# Editing a nanobody against the toxin RelE

The target is RelE from Bacteroidota, the mRNA-degrading endonuclease of a RelBE toxin-antitoxin system.

Target sequence: MKVDFLAKFDKDVDNILDKSILEDIADVIETVELAENITELKNIKKLVGFKNAYRIKIGKYRIGFFFENQTVEFARVVHRKDIYKIFP

Starting nanobody (VHH): EVQLVESGGGLVQPGGSLTLSCAASGFTFILFPMAWYRQAPGKKRELVAGISAKGNTRYMDSVKGRFTISRDNAKNSVYLQMNSLRAEDTAVYYCATSKGYGVFLRPDDDVLWGQGTLVTVSS

Folding the sequences together gives this model.
Amino acid sequence: MKVDFLAKFDKDVDNILDKSILEDIADVIETVELAENITELKNIKKLVGFKNAYRIKIGKYRIGFFFENQTVEFARVVHRKDIYKIFP
Amino acid sequence: EVQLVESGGGLVQPGGSLTLSCAASGFTFILFPMAWYRQAPGKKRELVAGISAKGNTRYMDSVKGRFTISRDNAKNSVYLQMNSLRAEDTAVYYCATSKGYGVFLRPDDDVLWGQGTLVTVSS
């Protein structure tokens, strides 16, 4: 699938110092880029009440993304305690 | 500021070996694909080897089995082990990354380059 990145995602990444979380983020990006459809993704949840908004669990962190027309737009990556306040 | 600094180039006899190093700074290295390119005098710059953030590798056909790309995310560094060197491997070697995330550097990506390190293979 095609991947795009919002500026806020880049800023969120810059705030992450944990190398293991960064490796997990890299794995998610590669998995999404190689996947043919969203159903191949693990630890994913569609957010009820929002159009095309999804969340991926990586340890204590969450990736928030939008999905439309075979494109995954990575929006946020933050600690689980913060994701519901800022995403979508 | 993104910086890529190559080292390890030099003069070597055919059949010899060299290890090239690239130190990266100014970006979150672990998330980016890395590559080595080379440019011989009068020729276009060509991809030699690429490595994904996850560590998957690709090589041009003429270097397969002789060259090995690797990365060390703890040191923000990428390496090119060059064995069984030939005269046609003589070139300036460049470390490269893209301006965006991805699996591998692609021909249409905006590429960020190092300054290069010269490898000369000569008797």

The site on RelE is mostly helical, with a strand contributing V3, D4 and F5. It mixes hydrophobic residues, including F9, V13, L22, I25, A26, I29 and L34, with acidic ones such as D10, D27, E30 and E33.

Numbering runs sequentially along each chain, without an antibody scheme, and every edit is in the nanobody. All structures and changes in binding come from computer modelling, not from laboratory measurement.

## Round 1

What does Y101K, in CDR3, do to the starting design?

Prediction: The edit is expected to hurt. It trades an aromatic ring for a flexible, positively charged chain. Neither version can be placed reliably on RelE, so contacts offer no explanation. The start remains the best design so far.

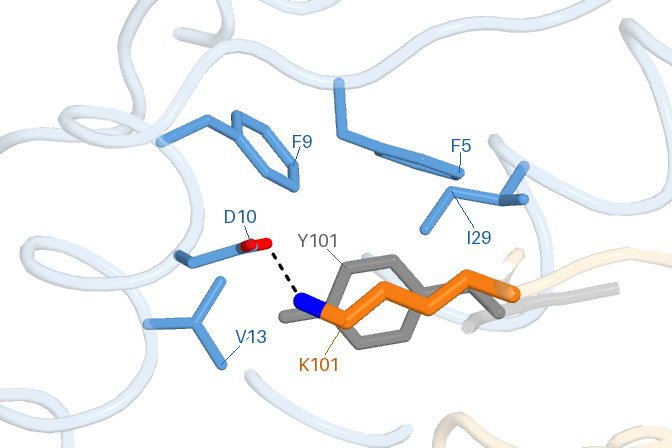
Y101K near RelE's F5, F9 and D10, with the old side chain in gray, the new one in orange and target residues in blue. Here and below, any dashes link polar atoms that lie close in one sampled model; the text counts only contacts that most of the models share.

## Round 2

How does L31D + V103I fare?

Prediction: This pair is predicted to weaken binding. CDR1 gains a negative charge and CDR3 a slightly larger hydrophobic side chain. The binding geometry is uncertain before and after, leaving the cause open. Neither edit is kept.

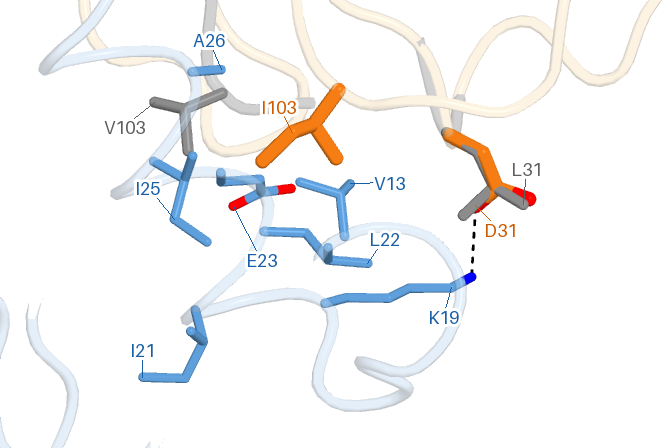
L31D + V103I, with the old binder laid onto the new pose and RelE's L22, I25 and A26 among the residues drawn.

## Round 3

What follows from T28I + N56R?

Prediction: Together they are predicted to strengthen binding greatly. The nanobody now takes a well-defined position. In CDR1, I28 rests against RelE's V13 and L22, a hydrophobic patch that suits isoleucine. In CDR2, R56 forms a salt bridge with the target's E30 and lies against its L34. Either edit could account for the gain, and both carry forward in the best design so far.

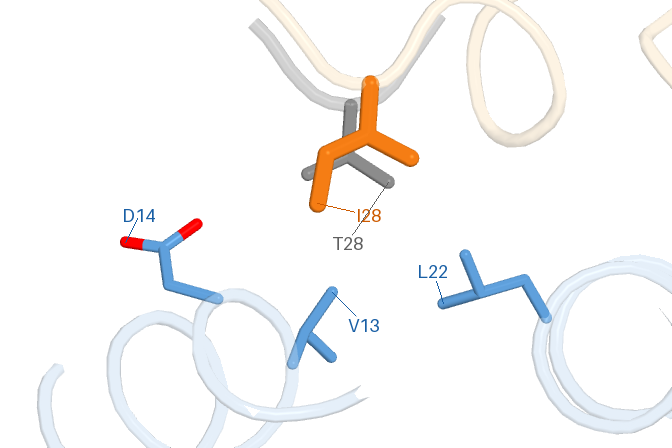
T28I beside RelE's V13, D14 and L22.

## Round 4

What happens with L31Y + S52H?

Prediction: The combination is expected to hurt badly. Beforehand, L31 in CDR1 nestles against RelE's L22, I25 and A26, while S52 in CDR2 hydrogen-bonds to the target's E30. Afterward, no dependable arrangement emerges. Either new ring might crowd the helix, and both edits are dropped.

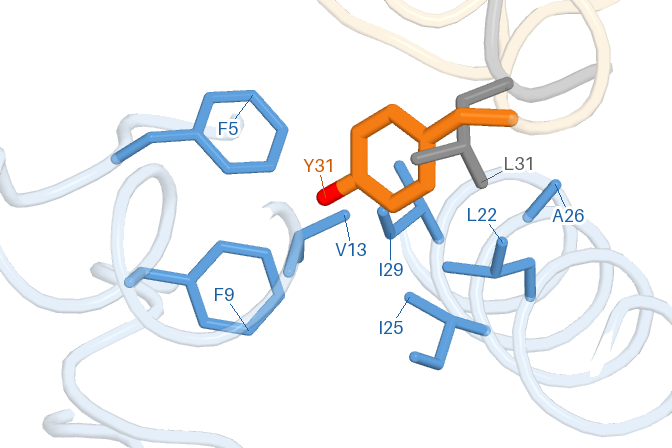
L31Y among RelE's V13, L22, I25 and A26.

## Round 5

What is the effect of Y101M?

Prediction: Methionine is predicted to weaken binding. Y101 meets RelE's F5, F9 and I29 and hydrogen-bonds to its D10. M101 keeps the hydrophobic contacts but loses that bond, while the binder's R56 settles against the target's E30. The missing ring, the missing hydroxyl or both may be responsible. Tyrosine stays.

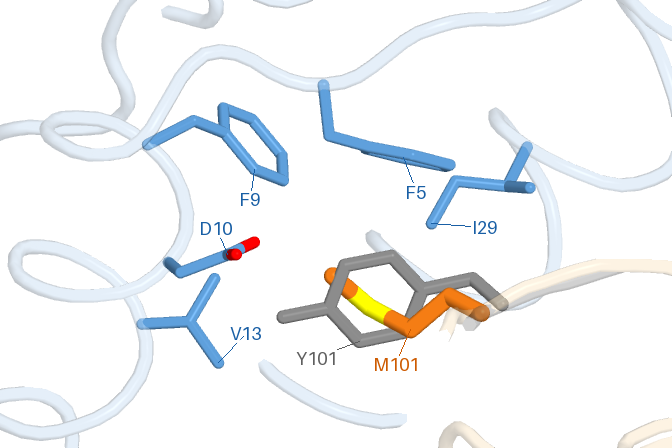
Y101M with RelE's F5, F9, D10 and I29.

## Round 6

How does the design respond to L31I + V103Y?

Prediction: These edits are predicted to be very damaging. V103 lies against RelE's E30, E33 and L34, with a backbone hydrogen bond to E33, and L31 covers the patch around the target's I25. The variant has no reliable placement. Tyrosine may be too bulky, or isoleucine's branching near the backbone may fit poorly. Neither is retained.

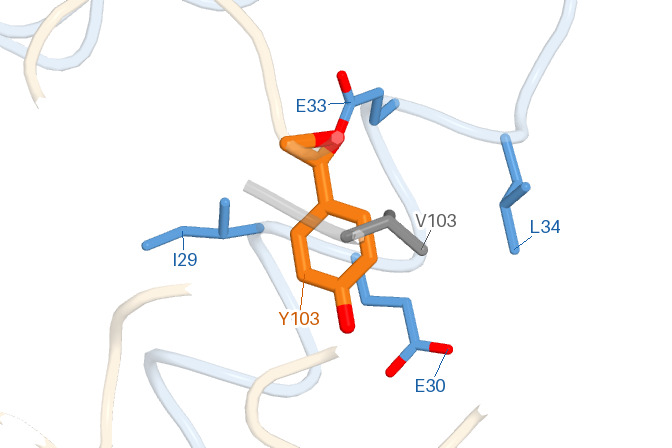
V103Y beside RelE's E30, E33 and L34.

## Round 7

What comes of R56Y + Y101N?

Prediction: The pair is expected to hurt severely. It removes both the charge that pairs with RelE's E30 and the ring that meets its F5, F9 and I29, and the modelled complex becomes uncertain. Either loss could matter. The best design so far is unchanged.

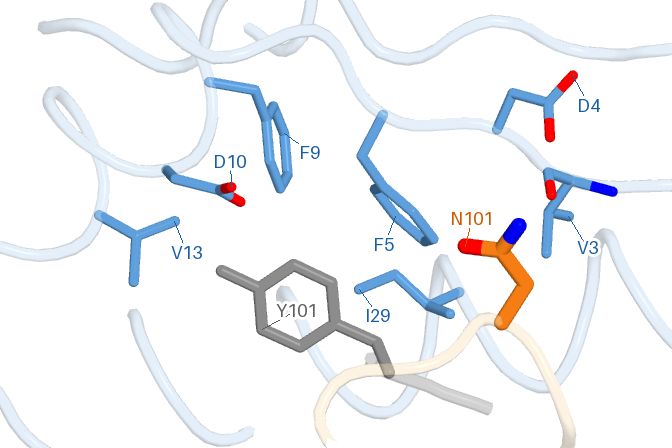
Y101N near RelE's F5, F9 and I29, with the variant laid onto the earlier design's pose.

## Round 8

What does K54H do in CDR2?

Prediction: Histidine is predicted to weaken binding. K54 runs along RelE's A26, D27 and E30. H54 keeps the acidic neighbours and adds a backbone hydrogen bond to E30, but loses contact with A26. Lysine's reach and positive charge probably suit this surface better than a shorter, mostly neutral ring. K54 remains.

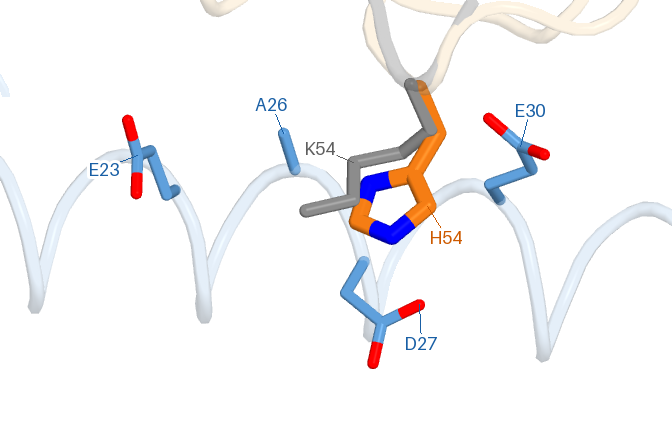
K54H alongside RelE's A26, D27 and E30.

## Round 9

Where does L31Y + V103L lead?

Prediction: It is predicted to weaken binding sharply. The old side chains lie along the same RelE helix, L31 near I25 and V103 near L34, whereas the variant has no trustworthy position. Tyrosine at 31 again accompanies a large setback, which suggests crowding, but it is not tested alone. Both edits are discarded.

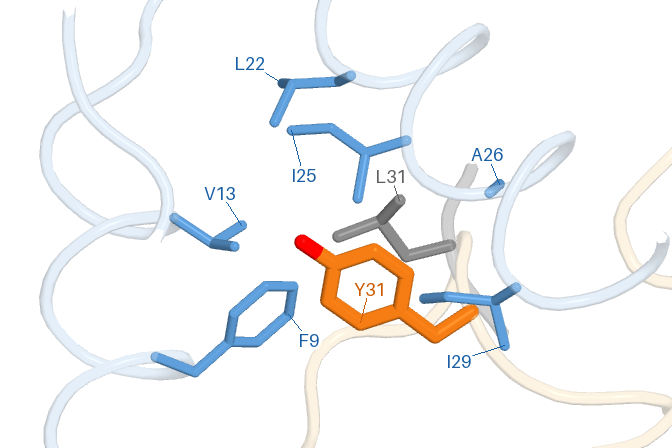
L31Y with RelE's L22, I25, A26 and I29.

## Round 10

How does R56V + V103H compare with the best design so far?

Prediction: This variant is expected to hurt greatly. Valine cannot reproduce R56's salt bridge to RelE's E30, and histidine puts a polar ring where V103 meets the target's L34. Both are plausible costs, though the new complex is too uncertain to show either. R56 and V103 stay.

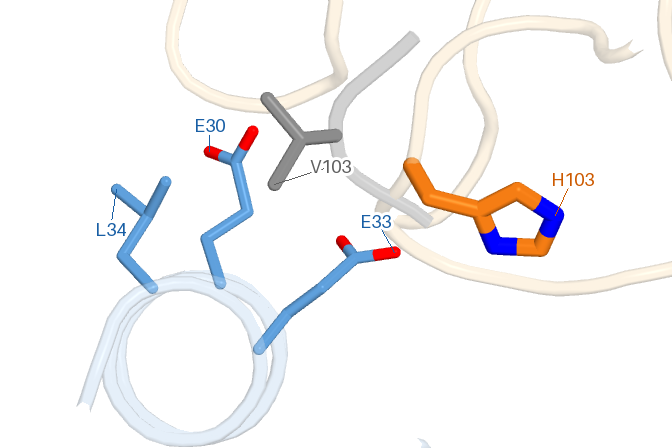
V103H near RelE's E30, E33 and L34.

## Round 11

What difference does G102A make in CDR3?

Prediction: The added methyl group is predicted to be highly damaging. G102 only grazes RelE's I29 and E33, yet with alanine the nanobody loses its defined position. There may be little room here, or the loop may need backbone angles that favor glycine. The edit is dropped.

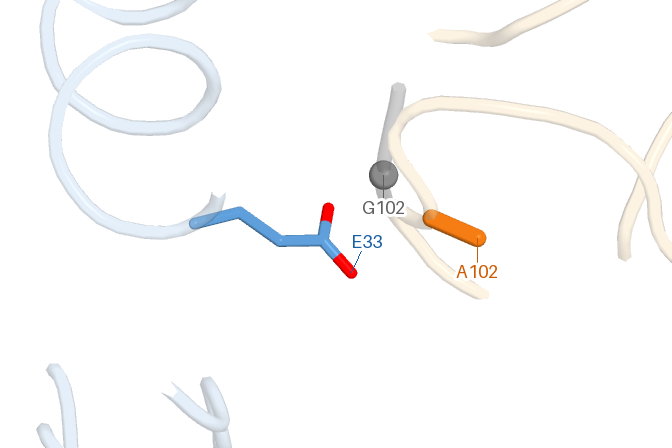
G102A next to RelE's E33.

## Round 12

What happens with G100R, in the same loop?

Prediction: Arginine is expected to help a great deal. G100 has no consistent contact with the target, whereas R100 forms a salt bridge with D4 on RelE's strand. The edit comes alone, so the gain belongs to it, probably through that charge pairing. It joins T28I + N56R in the best design so far.

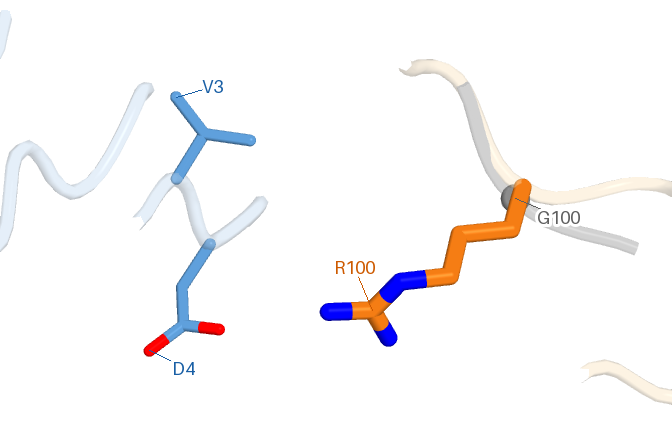
G100R with RelE's V3 and D4.

## Round 13

How does G102N fare beside the new arginine?

Prediction: Asparagine is predicted to weaken binding greatly. Where glycine only brushes the target, N102 presses against RelE's E33 and hydrogen-bonds to it. The binder's Y101 also gains contact with the target's D10, but R106 in CDR3 loses its salt bridge to E33. Taken with the alanine result, this suggests that a side chain at 102 disturbs the loop's fit, even when it adds contacts. Glycine stays.

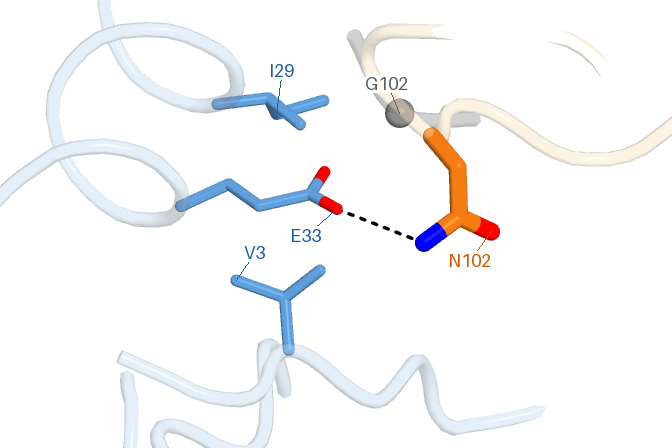
G102N among RelE's V3, I29 and E33.

## Round 14

What is the effect of R56N + R106Y?

Prediction: The pair is predicted to be very damaging. At 56, the salt bridge to RelE's E30 becomes a hydrogen bond and contact with its L34 disappears. At 106, the salt bridge to the target's E33 gives way to a glancing touch. The binder's K54 gains a salt bridge to RelE's D27 while leaving its A26. Removing positive charge from this acidic face is the likely cost, though each edit's share is unknown. Both arginines remain.

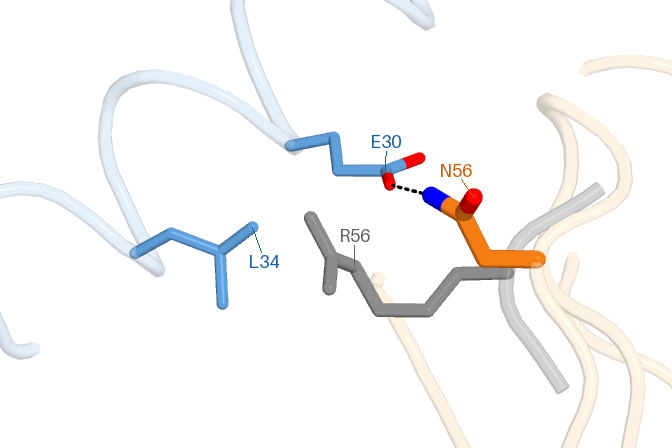
R56N beside RelE's E30 and L34.

## Round 15

What does L31M + L105I bring?

Prediction: The combination is predicted to be advantageous. M31 keeps leucine's contacts with RelE's L22, I25 and A26 and also reaches its V13. Position 105 in CDR3 has no lasting target contact before or after, and the binder's Y101 loses its hydrogen bond to the target's D10. Flexible, unbranched methionine may fill the patch better, but an indirect effect of I105 cannot be excluded. Both edits carry forward.

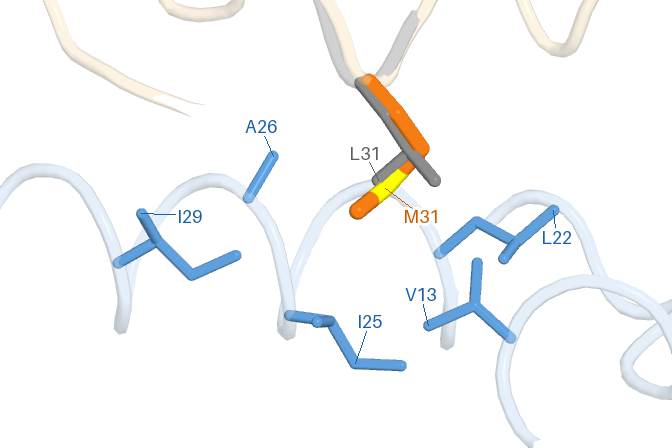
L31M among RelE's V13, L22, I25 and A26.

## Round 16

What does I30L do in CDR1?

Prediction: Leucine is predicted to be tolerated, leaving binding about the same. Like isoleucine, it leans on RelE's K19 and L22, and it also touches the target's E23. The position seems to accept either shape. The best design so far keeps I30.

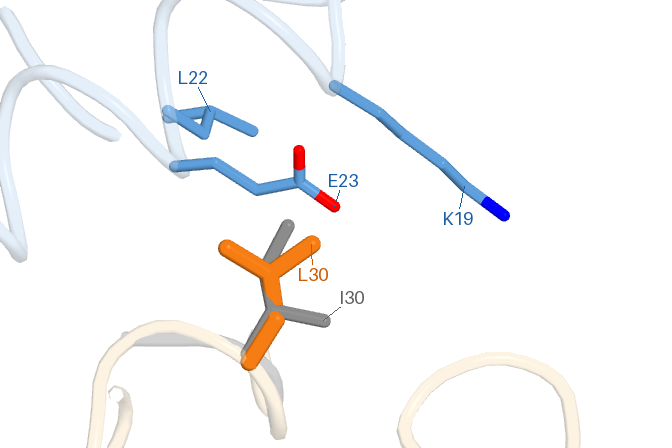
I30L beside RelE's K19, L22 and E23.

## The best design overall

The best design carries T28I + L31M + N56R + G100R + L105I. Its interface is modelled with confidence, and it is predicted to bind far better than the start.

Final sequence: EVQLVESGGGLVQPGGSLTLSCAASGFIFIMFPMAWYRQAPGKKRELVAGISAKGRTRYMDSVKGRFTISRDNAKNSVYLQMNSLRAEDTAVYYCATSKRYGVFIRPDDDVLWGQGTLVTVSS

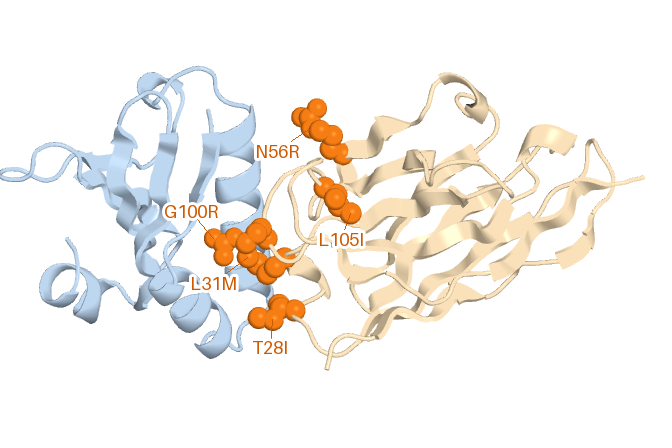
The whole final complex, with RelE in pale blue, the nanobody in pale orange and the side chains that differ from the start as orange spheres.

## What RelE wants from a binder

The predictions favor hydrophobic side chains over RelE's nonpolar patches. In CDR1, I28, I30 and M31 cover the target's V13, L22, I25 and A26 between them, and leucine serves about equally at 30. In CDR3, tyrosine is preferred at 101, against RelE's F5, F9 and I29. Its ring may matter more than its hydroxyl, since the best design lacks the hydrogen bond to the target's D10. Compact V103 fits beside RelE's E30, E33 and L34.

For the acidic surface, the predictions favor long, positively charged side chains. R56 pairs with RelE's E30, which also takes a hydrogen bond from the binder's small S52, and K54 lies along the target's D27. Arginine is favored at 100 and possibly at 106, although their earlier salt bridges to RelE's D4 and E33 are not among the final model's main contacts.

The clearest things to avoid, on these predictions, are a side chain at binder position 102, loss of the ring at 101 and histidine at 54. Removing the charge at 56, enlarging 52 or 103, and putting aspartate, isoleucine or tyrosine at 31 also look unfavorable, though that evidence comes only from paired edits.